Side-chain substitutions in a minibinder for a TetR/AcrR family regulator

The target was the TetR/AcrR family transcriptional regulator C-terminal domain-containing protein from Actinomycetes.

Target sequence: MLERLLALLDEGGVPAAQAAWGVNVLLQSATATAAEESMRAQAQQRAEQEWDALSHALHEVDGRTHPRLHALADELLSGTPEERLSWSFRMLINGIAETPVRRG

Starting binder: SNSIVPSKPLKELIKFLVKGTKFMKILFIIKNELEEHPEKYSDEAEEDDKELVDFLIFGFFKDGKEFDKKLDKKVKKNGFEHLLENV

The predicted pose of the binder on its target:
């Protein structure tokens, strides 16, 4: 598995040092997401209630005291879990590709 | 800092990570059920833990339809379908 991740990063043109450091970030993100979502699947009703409460709270935010939350409420709530997950990996991979490990 | 269209290898990496995350989620759901309700399952809990560890090790390293079929079969064999209906 680790070799396959490194091979795909290499084939995608990611420098080797950045791939070596970045693959751990990808694995940590995947593992943490899986653990968090497994707990939410067991408590489906509570997770739905928490999402509804968050949505209500974000739409009730006062734009004078919390202008960024007020302006971004819809975007913060947007997307399906799969869309968000795919976007997150794409964002992490772009960051890995663009972030030098050191200047040397 | 531009919008990078992923190359074919990076698109495949994203798909592999998404599928692997879903697979790990399924294994964590099964693990959590066994830990929360040990009385509901047999005194074979030690054997079930070993099977779960084997799934984590081999399943995360494998990608393909054959693995998906094996996972589905183990889910059905152990009666976990109801836990995974919304996965």
């Amino acid at each position: 598995m680790l070799e396959r991740l490194l091979a795909l990063l290499d084939e995608g043109g990611v420098p080797a040092a950045q791939a070596a450091w970045g693959v751990n970030v990808l694995l940590q993100s995947a593992t943490a997401t899986a653990a968090e979502e497994s707990m939410r699947a067991q408590a489906q009703q509570r997770a739905e209630q928490e999402w509804d409460a968050l949505s209500h709270a974000l739409h009730e935010v006062d734009g004078r005291t919390h202008p960024r939350l007020h302006a971004l409420a819809d975007e913060l709530l947007s997307g399906t879990p799969e869309e968000r997950l795919s976007w997150s990996f794409r964002m992490l991979i772009n960051g890995i590709a663009e972030t030098p490990v050191r200047r040397g | 800092s531009n919008s990078i269209v992923p190359s074919k290898p990076l698109k495949e990496l994203i798909k592999f990570l998404v599928k692997g995350t879903k697979f790990m989620k399924i294994l964590f759901i099964i693990k959590n059920e066994l830990e929360e309700h040990p009385e509901k399952y047999s005194d074979e809990a030690e054997e079930d833990d070993k099977e779960l560890v084997d799934f984590l090790i081999f399943g995360f390293f494998k990608d393909g339809k054959e693995f998906d079929k094996k996972l589905d079969k183990k889910v059905k064999k152990n009666g976990f379908e109801h836990l995974l209906e919304n996965v």

The structures were all modeled, so every effect on binding is a prediction, not a measurement.

We begin with Ile4 to Trp, Leu10 to Tyr and Leu17 to Tyr in the binder, a candidate predicted to bind far more weakly. Ile4, in a loop, had touched target Asn94. On the binder's first helix, Leu10 had met target Leu9, Gly12 and Ile93, and Leu17 met target Leu5, Leu26 and Phe89. No reliable complex emerged, perhaps because the bulky rings crowded these surfaces.

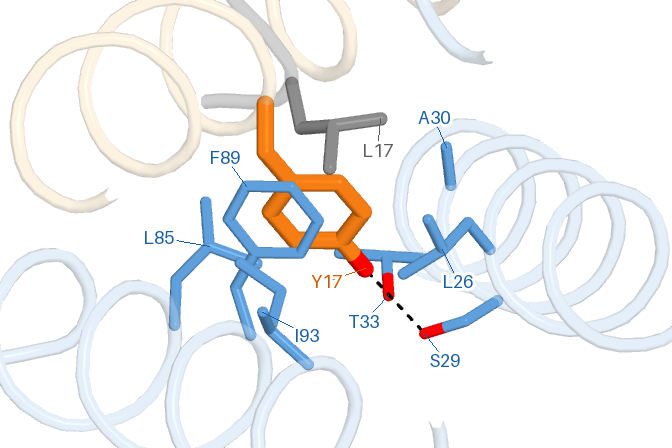
Leu17 to Tyr near target Leu26 and Phe89, with the old side chain gray, the new one orange and target residues blue. Throughout, dashed lines are the polar contacts of just the one model drawn; only those that persist from model to model count as bonds in the text.

With Ile4 to Tyr, Thr21 to Met and Lys25 to Leu applied, predicted binding fell. Tyr4 only grazed target Asn94, and Met21 reached target Ala30 but left Leu85. Uncharged Leu25 kept the lysine's packing but lost its salt bridge to target Glu37. Binder Asp63 also lost its bridge to target Arg4.

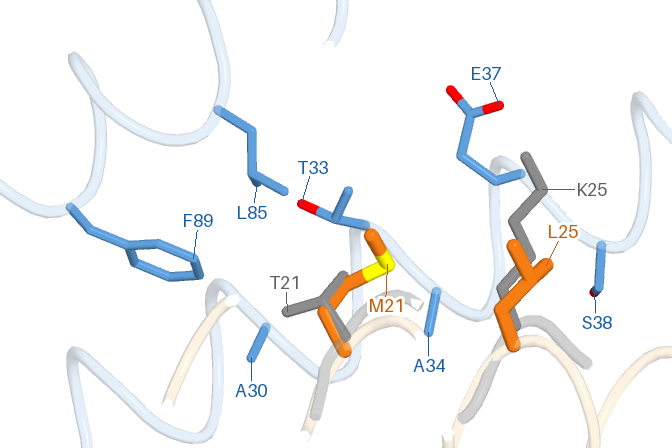
Thr21 to Met and Lys25 to Leu near target Ala30, Ala34 and Glu37.

The Leu10 to Gln, Val18 to Ile form was expected to grip the target about as tightly as the parent, still the starting design. Gln10 traded nonpolar contacts for packing on target Arg90 and a hydrogen bond to target Asn94, suggesting room for polarity here. Ile18 kept valine's partners, target Leu85, Ser86 and Phe89. Neither substitution was retained.

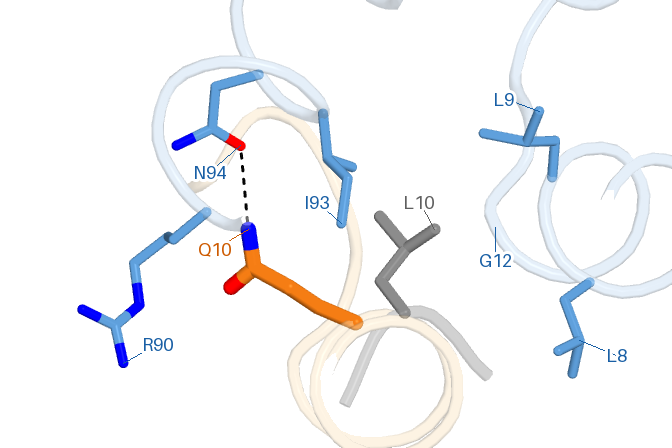
Leu10 to Gln near target Arg90, Ile93 and Asn94.

For Leu13 to Tyr with Phe16 to Asp, the predicted verdict was a severely impaired binder. Leu13 had nestled against target Leu5, Leu8, Leu9 and Ile93, and Phe16 against target Met1, Arg4 and Leu5. The candidate could not be placed dependably. Added bulk or a charge on this oily patch could have been responsible.

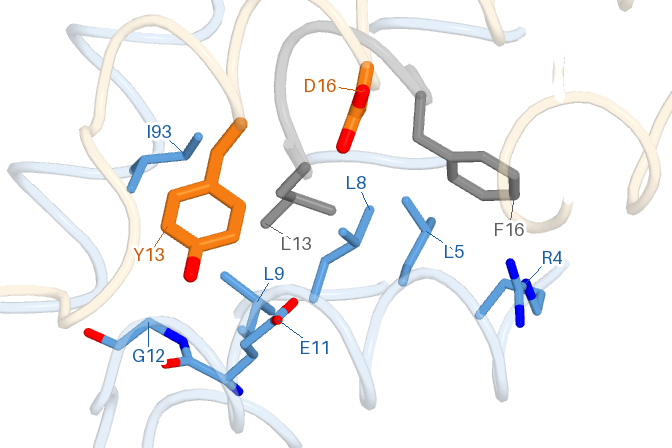
Leu13 to Tyr and Phe16 to Asp near target Arg4, Leu5 and Leu8.

Next came Leu17 to Glu with Asn32 to Ser, and the prediction was much weaker binding. The model settled on no trustworthy arrangement. Asn32 had hydrogen-bonded to target Ser38 and Gln42, but the likelier cost was burying a carboxylate in Leu17's hydrophobic pocket.

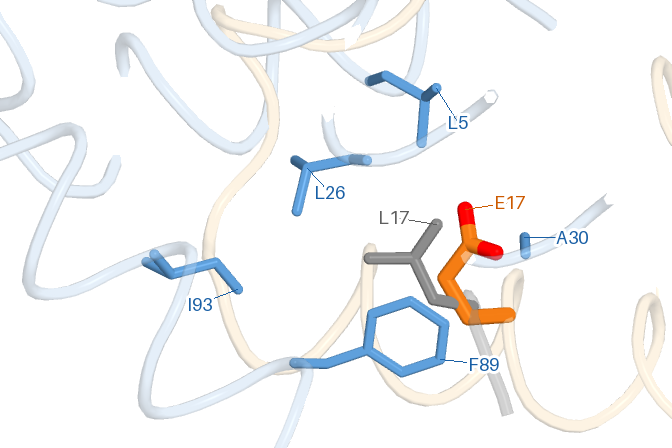
Leu17 to Glu near target Leu5, Leu26 and Phe89, with the candidate laid onto the parent's pose.

With Glu33 to Lys and Phe60 to Asp, modeled binding was reduced. Binder position 33 merely brushed target Gln42 with either charge. The loop residue Phe60 had rested on target Met1 and Leu27, whereas aspartate found no stable partner. Neighboring binder residues Phe61 and Asp63 lost contacts too, so the ring may have anchored this loop.

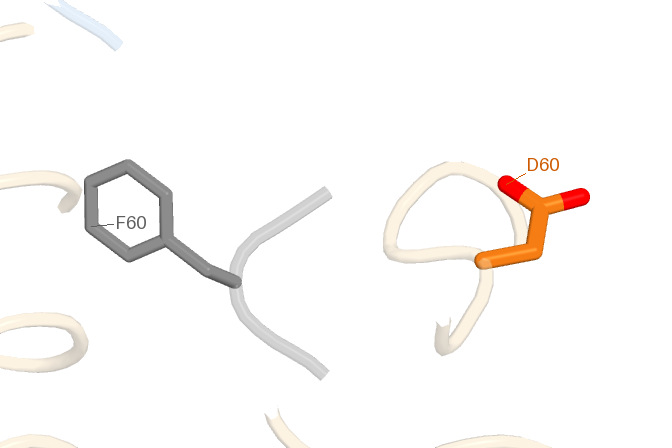
Phe60 to Asp, with the parent laid onto the new pose and no target residue near enough to draw.

The Leu10 to Val, Leu17 to Tyr form was predicted to hold the target far less tightly. Its placement was uncertain, leaving no new contacts to interpret. Both candidates carrying Tyr17 had now fared badly, hinting at a poor fit beside target Leu26 and Phe89, though both also altered binder Leu10.

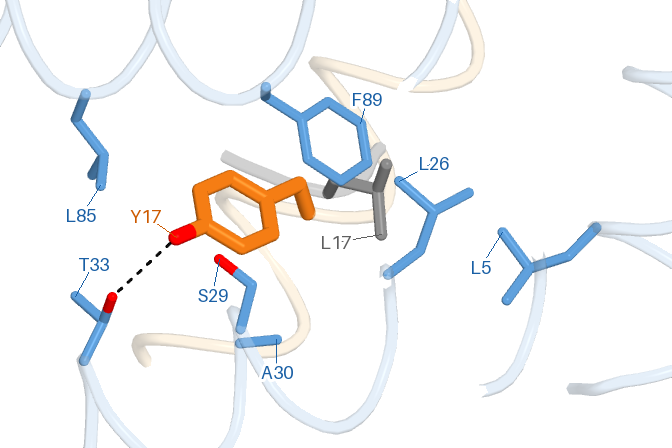
Leu17 to Tyr near target Leu5, Leu26 and Phe89.

For Pro9 to Thr with Ile57 to Phe, the computed verdict was an improved binder, and it became the parent. Thr9, early in the first helix, kept proline's contact with target Gly12 but left Glu11, while binder Leu10 shifted toward target Arg90. Position 57, in the second helix, had no lasting target contact either way. These contacts did not explain the gain.

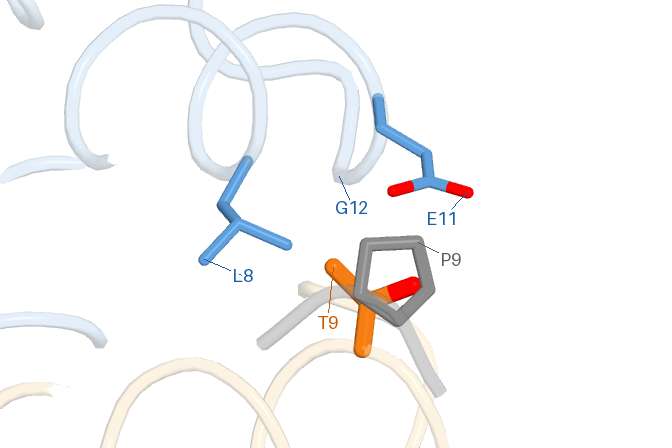
Pro9 to Thr near target Leu8, Glu11 and Gly12.

We then looked at Glu12 to Met, Leu13 to Asn and Leu17 to Asp, predicted to reduce binding sharply. No credible binding mode remained. Methionine removed a possible repulsion from target Glu11, but making both leucines polar probably stripped away the packing against target Leu8, Leu9, Leu26 and Phe89.

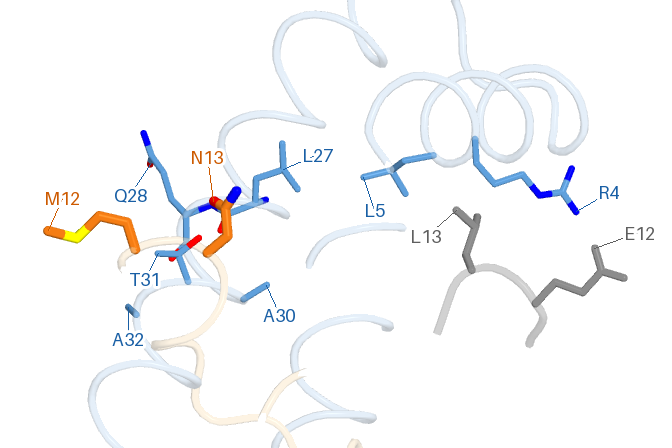
Leu13 to Asn and Glu12 to Met near target Arg4, Leu5 and Leu27, with the candidate laid onto the parent's pose.

With Thr9 to Pro, Met24 to Ile and His37 to Arg applied, binding was presumably weakened. Proline restored the earlier contacts around target Glu11 and Gly12, and binder position 37 stayed off the interface. Met24 had reached target Met1, Ala30 and Thr31, while the shorter, branched isoleucine touched just Ala34. Either that loss or the reversion might have mattered.

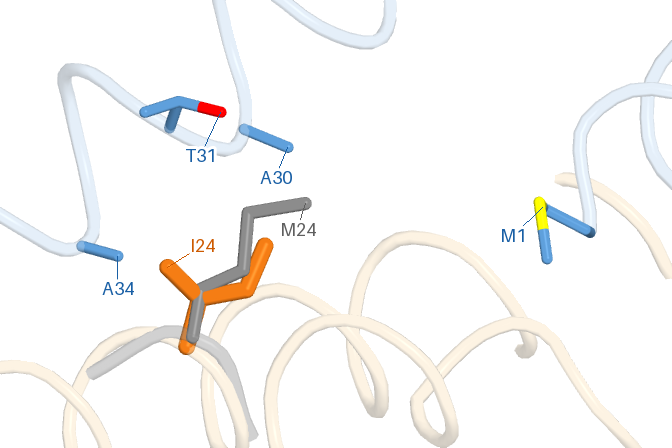
Met24 to Ile near target Met1, Ala30, Thr31 and Ala34.

The His37 to Asn, Leu56 to Phe, Phe61 to Glu form was predicted to grip far more tightly, and became the parent. None of the replaced residues had been in steady contact. Now Phe56 lay against target Met1, and the backbones of binder Phe56 and Phe57 hydrogen-bonded to the target's N-terminal backbone. Glu61 skimmed target Arg4, and Asn37 remained clear of the target. Securing that terminus plausibly helped, though no substitution was tested alone.

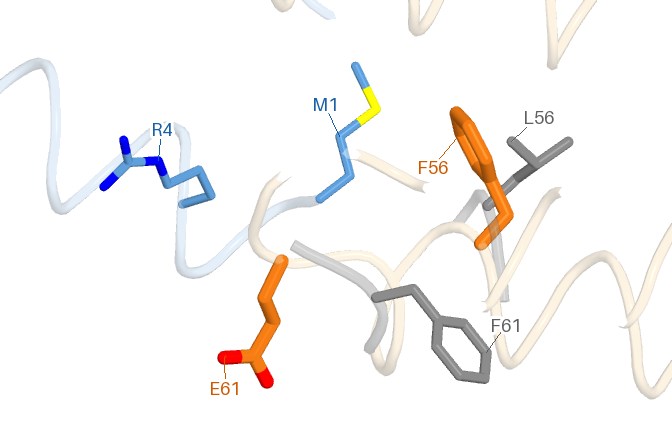
Leu56 to Phe and Phe61 to Glu near target Met1 and Arg4.

For Glu12 to Lys with Met24 to Leu, the predicted verdict was a roughly equivalent binder, and the parent stayed. Lys12 still packed against target Leu8 and replaced a like-charge encounter with a salt bridge to target Glu11. Leu24 kept target Ala30 but lost Met1. The effects may have canceled, or both been small.

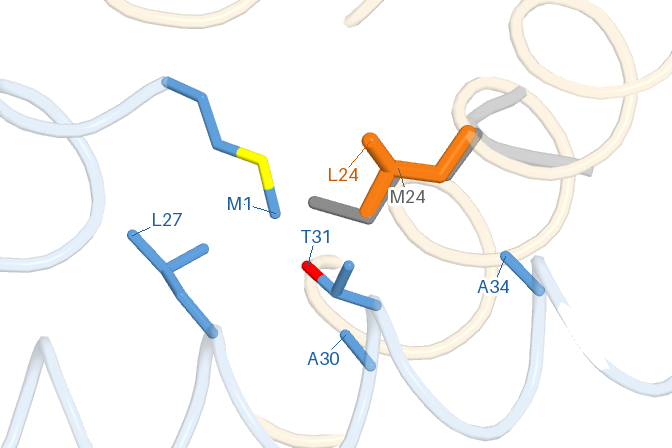
Met24 to Leu near target Met1 and Ala30.

We turn to Glu12 to Asp, Leu17 to Val and Phe56 to Trp, which lowered predicted binding. Shorter Asp12 scarcely reached target Leu8, and Val17 kept target Phe89 but lost Leu5 and Leu26, suggesting an underfilled pocket. Trp56 preserved the packing and backbone bond with target Met1, although binder Phe60 lost its hold there.

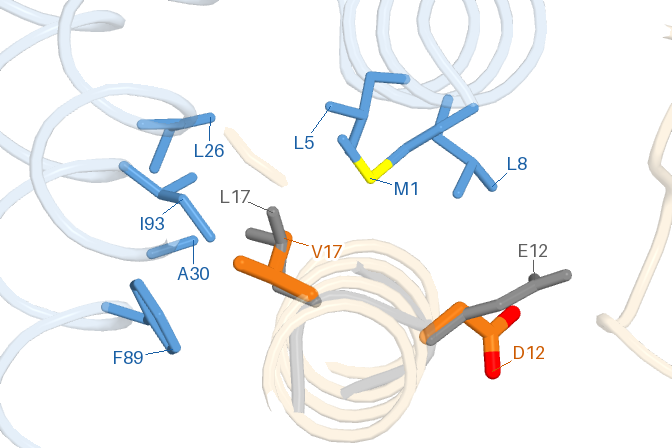
Leu17 to Val and Glu12 to Asp near target Leu5, Leu8, Leu26 and Phe89.

With Gly64 to Phe and His82 to Lys, modeled binding was enhanced, giving a new parent. Phe64, in the third helix, packed on target Met1, which glycine had not reached. Binder Lys62 gained a backbone hydrogen bond with target Arg4, while binder Phe60 lost one with Met1. Position 82 had no steady target contact before or after, making the added ring the likelier contributor.

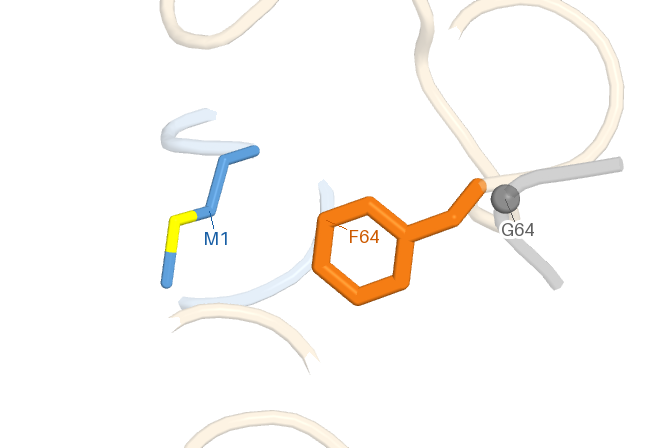
Gly64 to Phe beside target Met1.

The Phe58 to Pro, Lys62 to Arg form was expected to grip much less tightly. Phe58's packing on target Leu2 vanished, as did Lys62's bond with target Arg4 and binder Phe56's backbone bond to target Met1. Proline lacks an amide hydrogen and may have distorted the second helix, loosening this whole region.

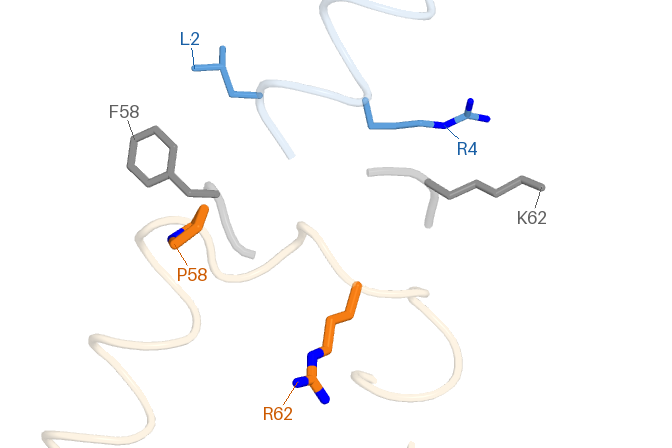
Phe58 to Pro and Lys62 to Arg near target Leu2 and Arg4.

For Thr21 to Asn with Phe28 to Asn, the predicted verdict was a greatly impaired binder. Asn21 kept target Leu85 and hydrogen-bonded to the backbone of target Ala30, but gave up packing on Ala30, Thr33 and Ala34. Asn28 only glanced off target Thr31, Ala34 and Ala35, which the ring had covered. These small target residues apparently preferred nonpolar cover.

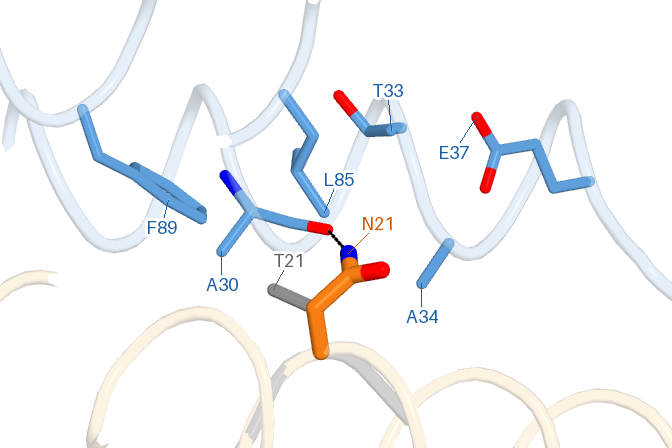
Thr21 to Asn near target Ala30, Thr33, Ala34 and Leu85.

The best design was therefore the one made by Gly64 to Phe and His82 to Lys, which also inherited Thr9, Asn37, Phe56, Phe57 and Glu61. It was predicted to bind far better than the starting design.

Final binder: SNSIVPSKTLKELIKFLVKGTKFMKILFIIKNELEENPEKYSDEAEEDDKELVDFFFFGFEKDFKEFDKKLDKKVKKNGFEKLLENV

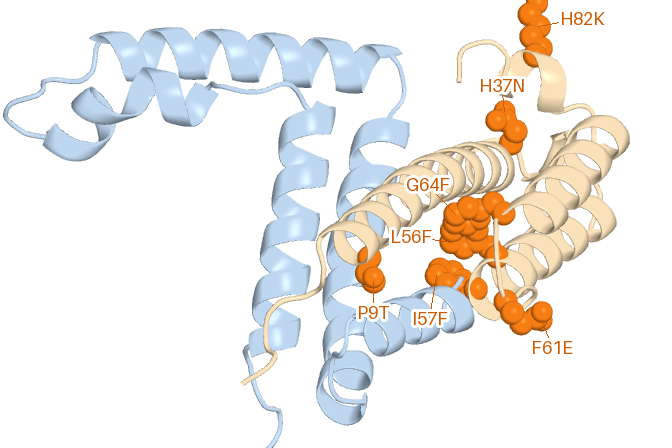
The whole final complex, with the target pale blue, the binder pale orange and side chains differing from the start as orange spheres.

So what did this target want? Substitutions always came in groups, so individual preferences remain inferences. The predictions favored a hydrophobic first helix, with binder Leu13, Ile14, Phe16 and Leu17 against the patch containing target Leu5, Leu8, Leu9, Leu26, Phe89 and Ile93. Farther along, they favored binder Thr21, a long nonpolar residue at 24 and a ring at 28 over target Ala30 to Ala35. They also favored phenylalanines at binder positions 56, 57, 58, 60 and 64 around target Met1 and Leu2, supported by backbone hydrogen bonds.

Binder positions 10 and 12 appeared to accept long polar side chains. The things to avoid, on these predictions, were polar or oversized residues at binder positions 13 and 17, a smaller one at 17, aspartate at 16 or 60, asparagine at 21 and 28, and proline at 58.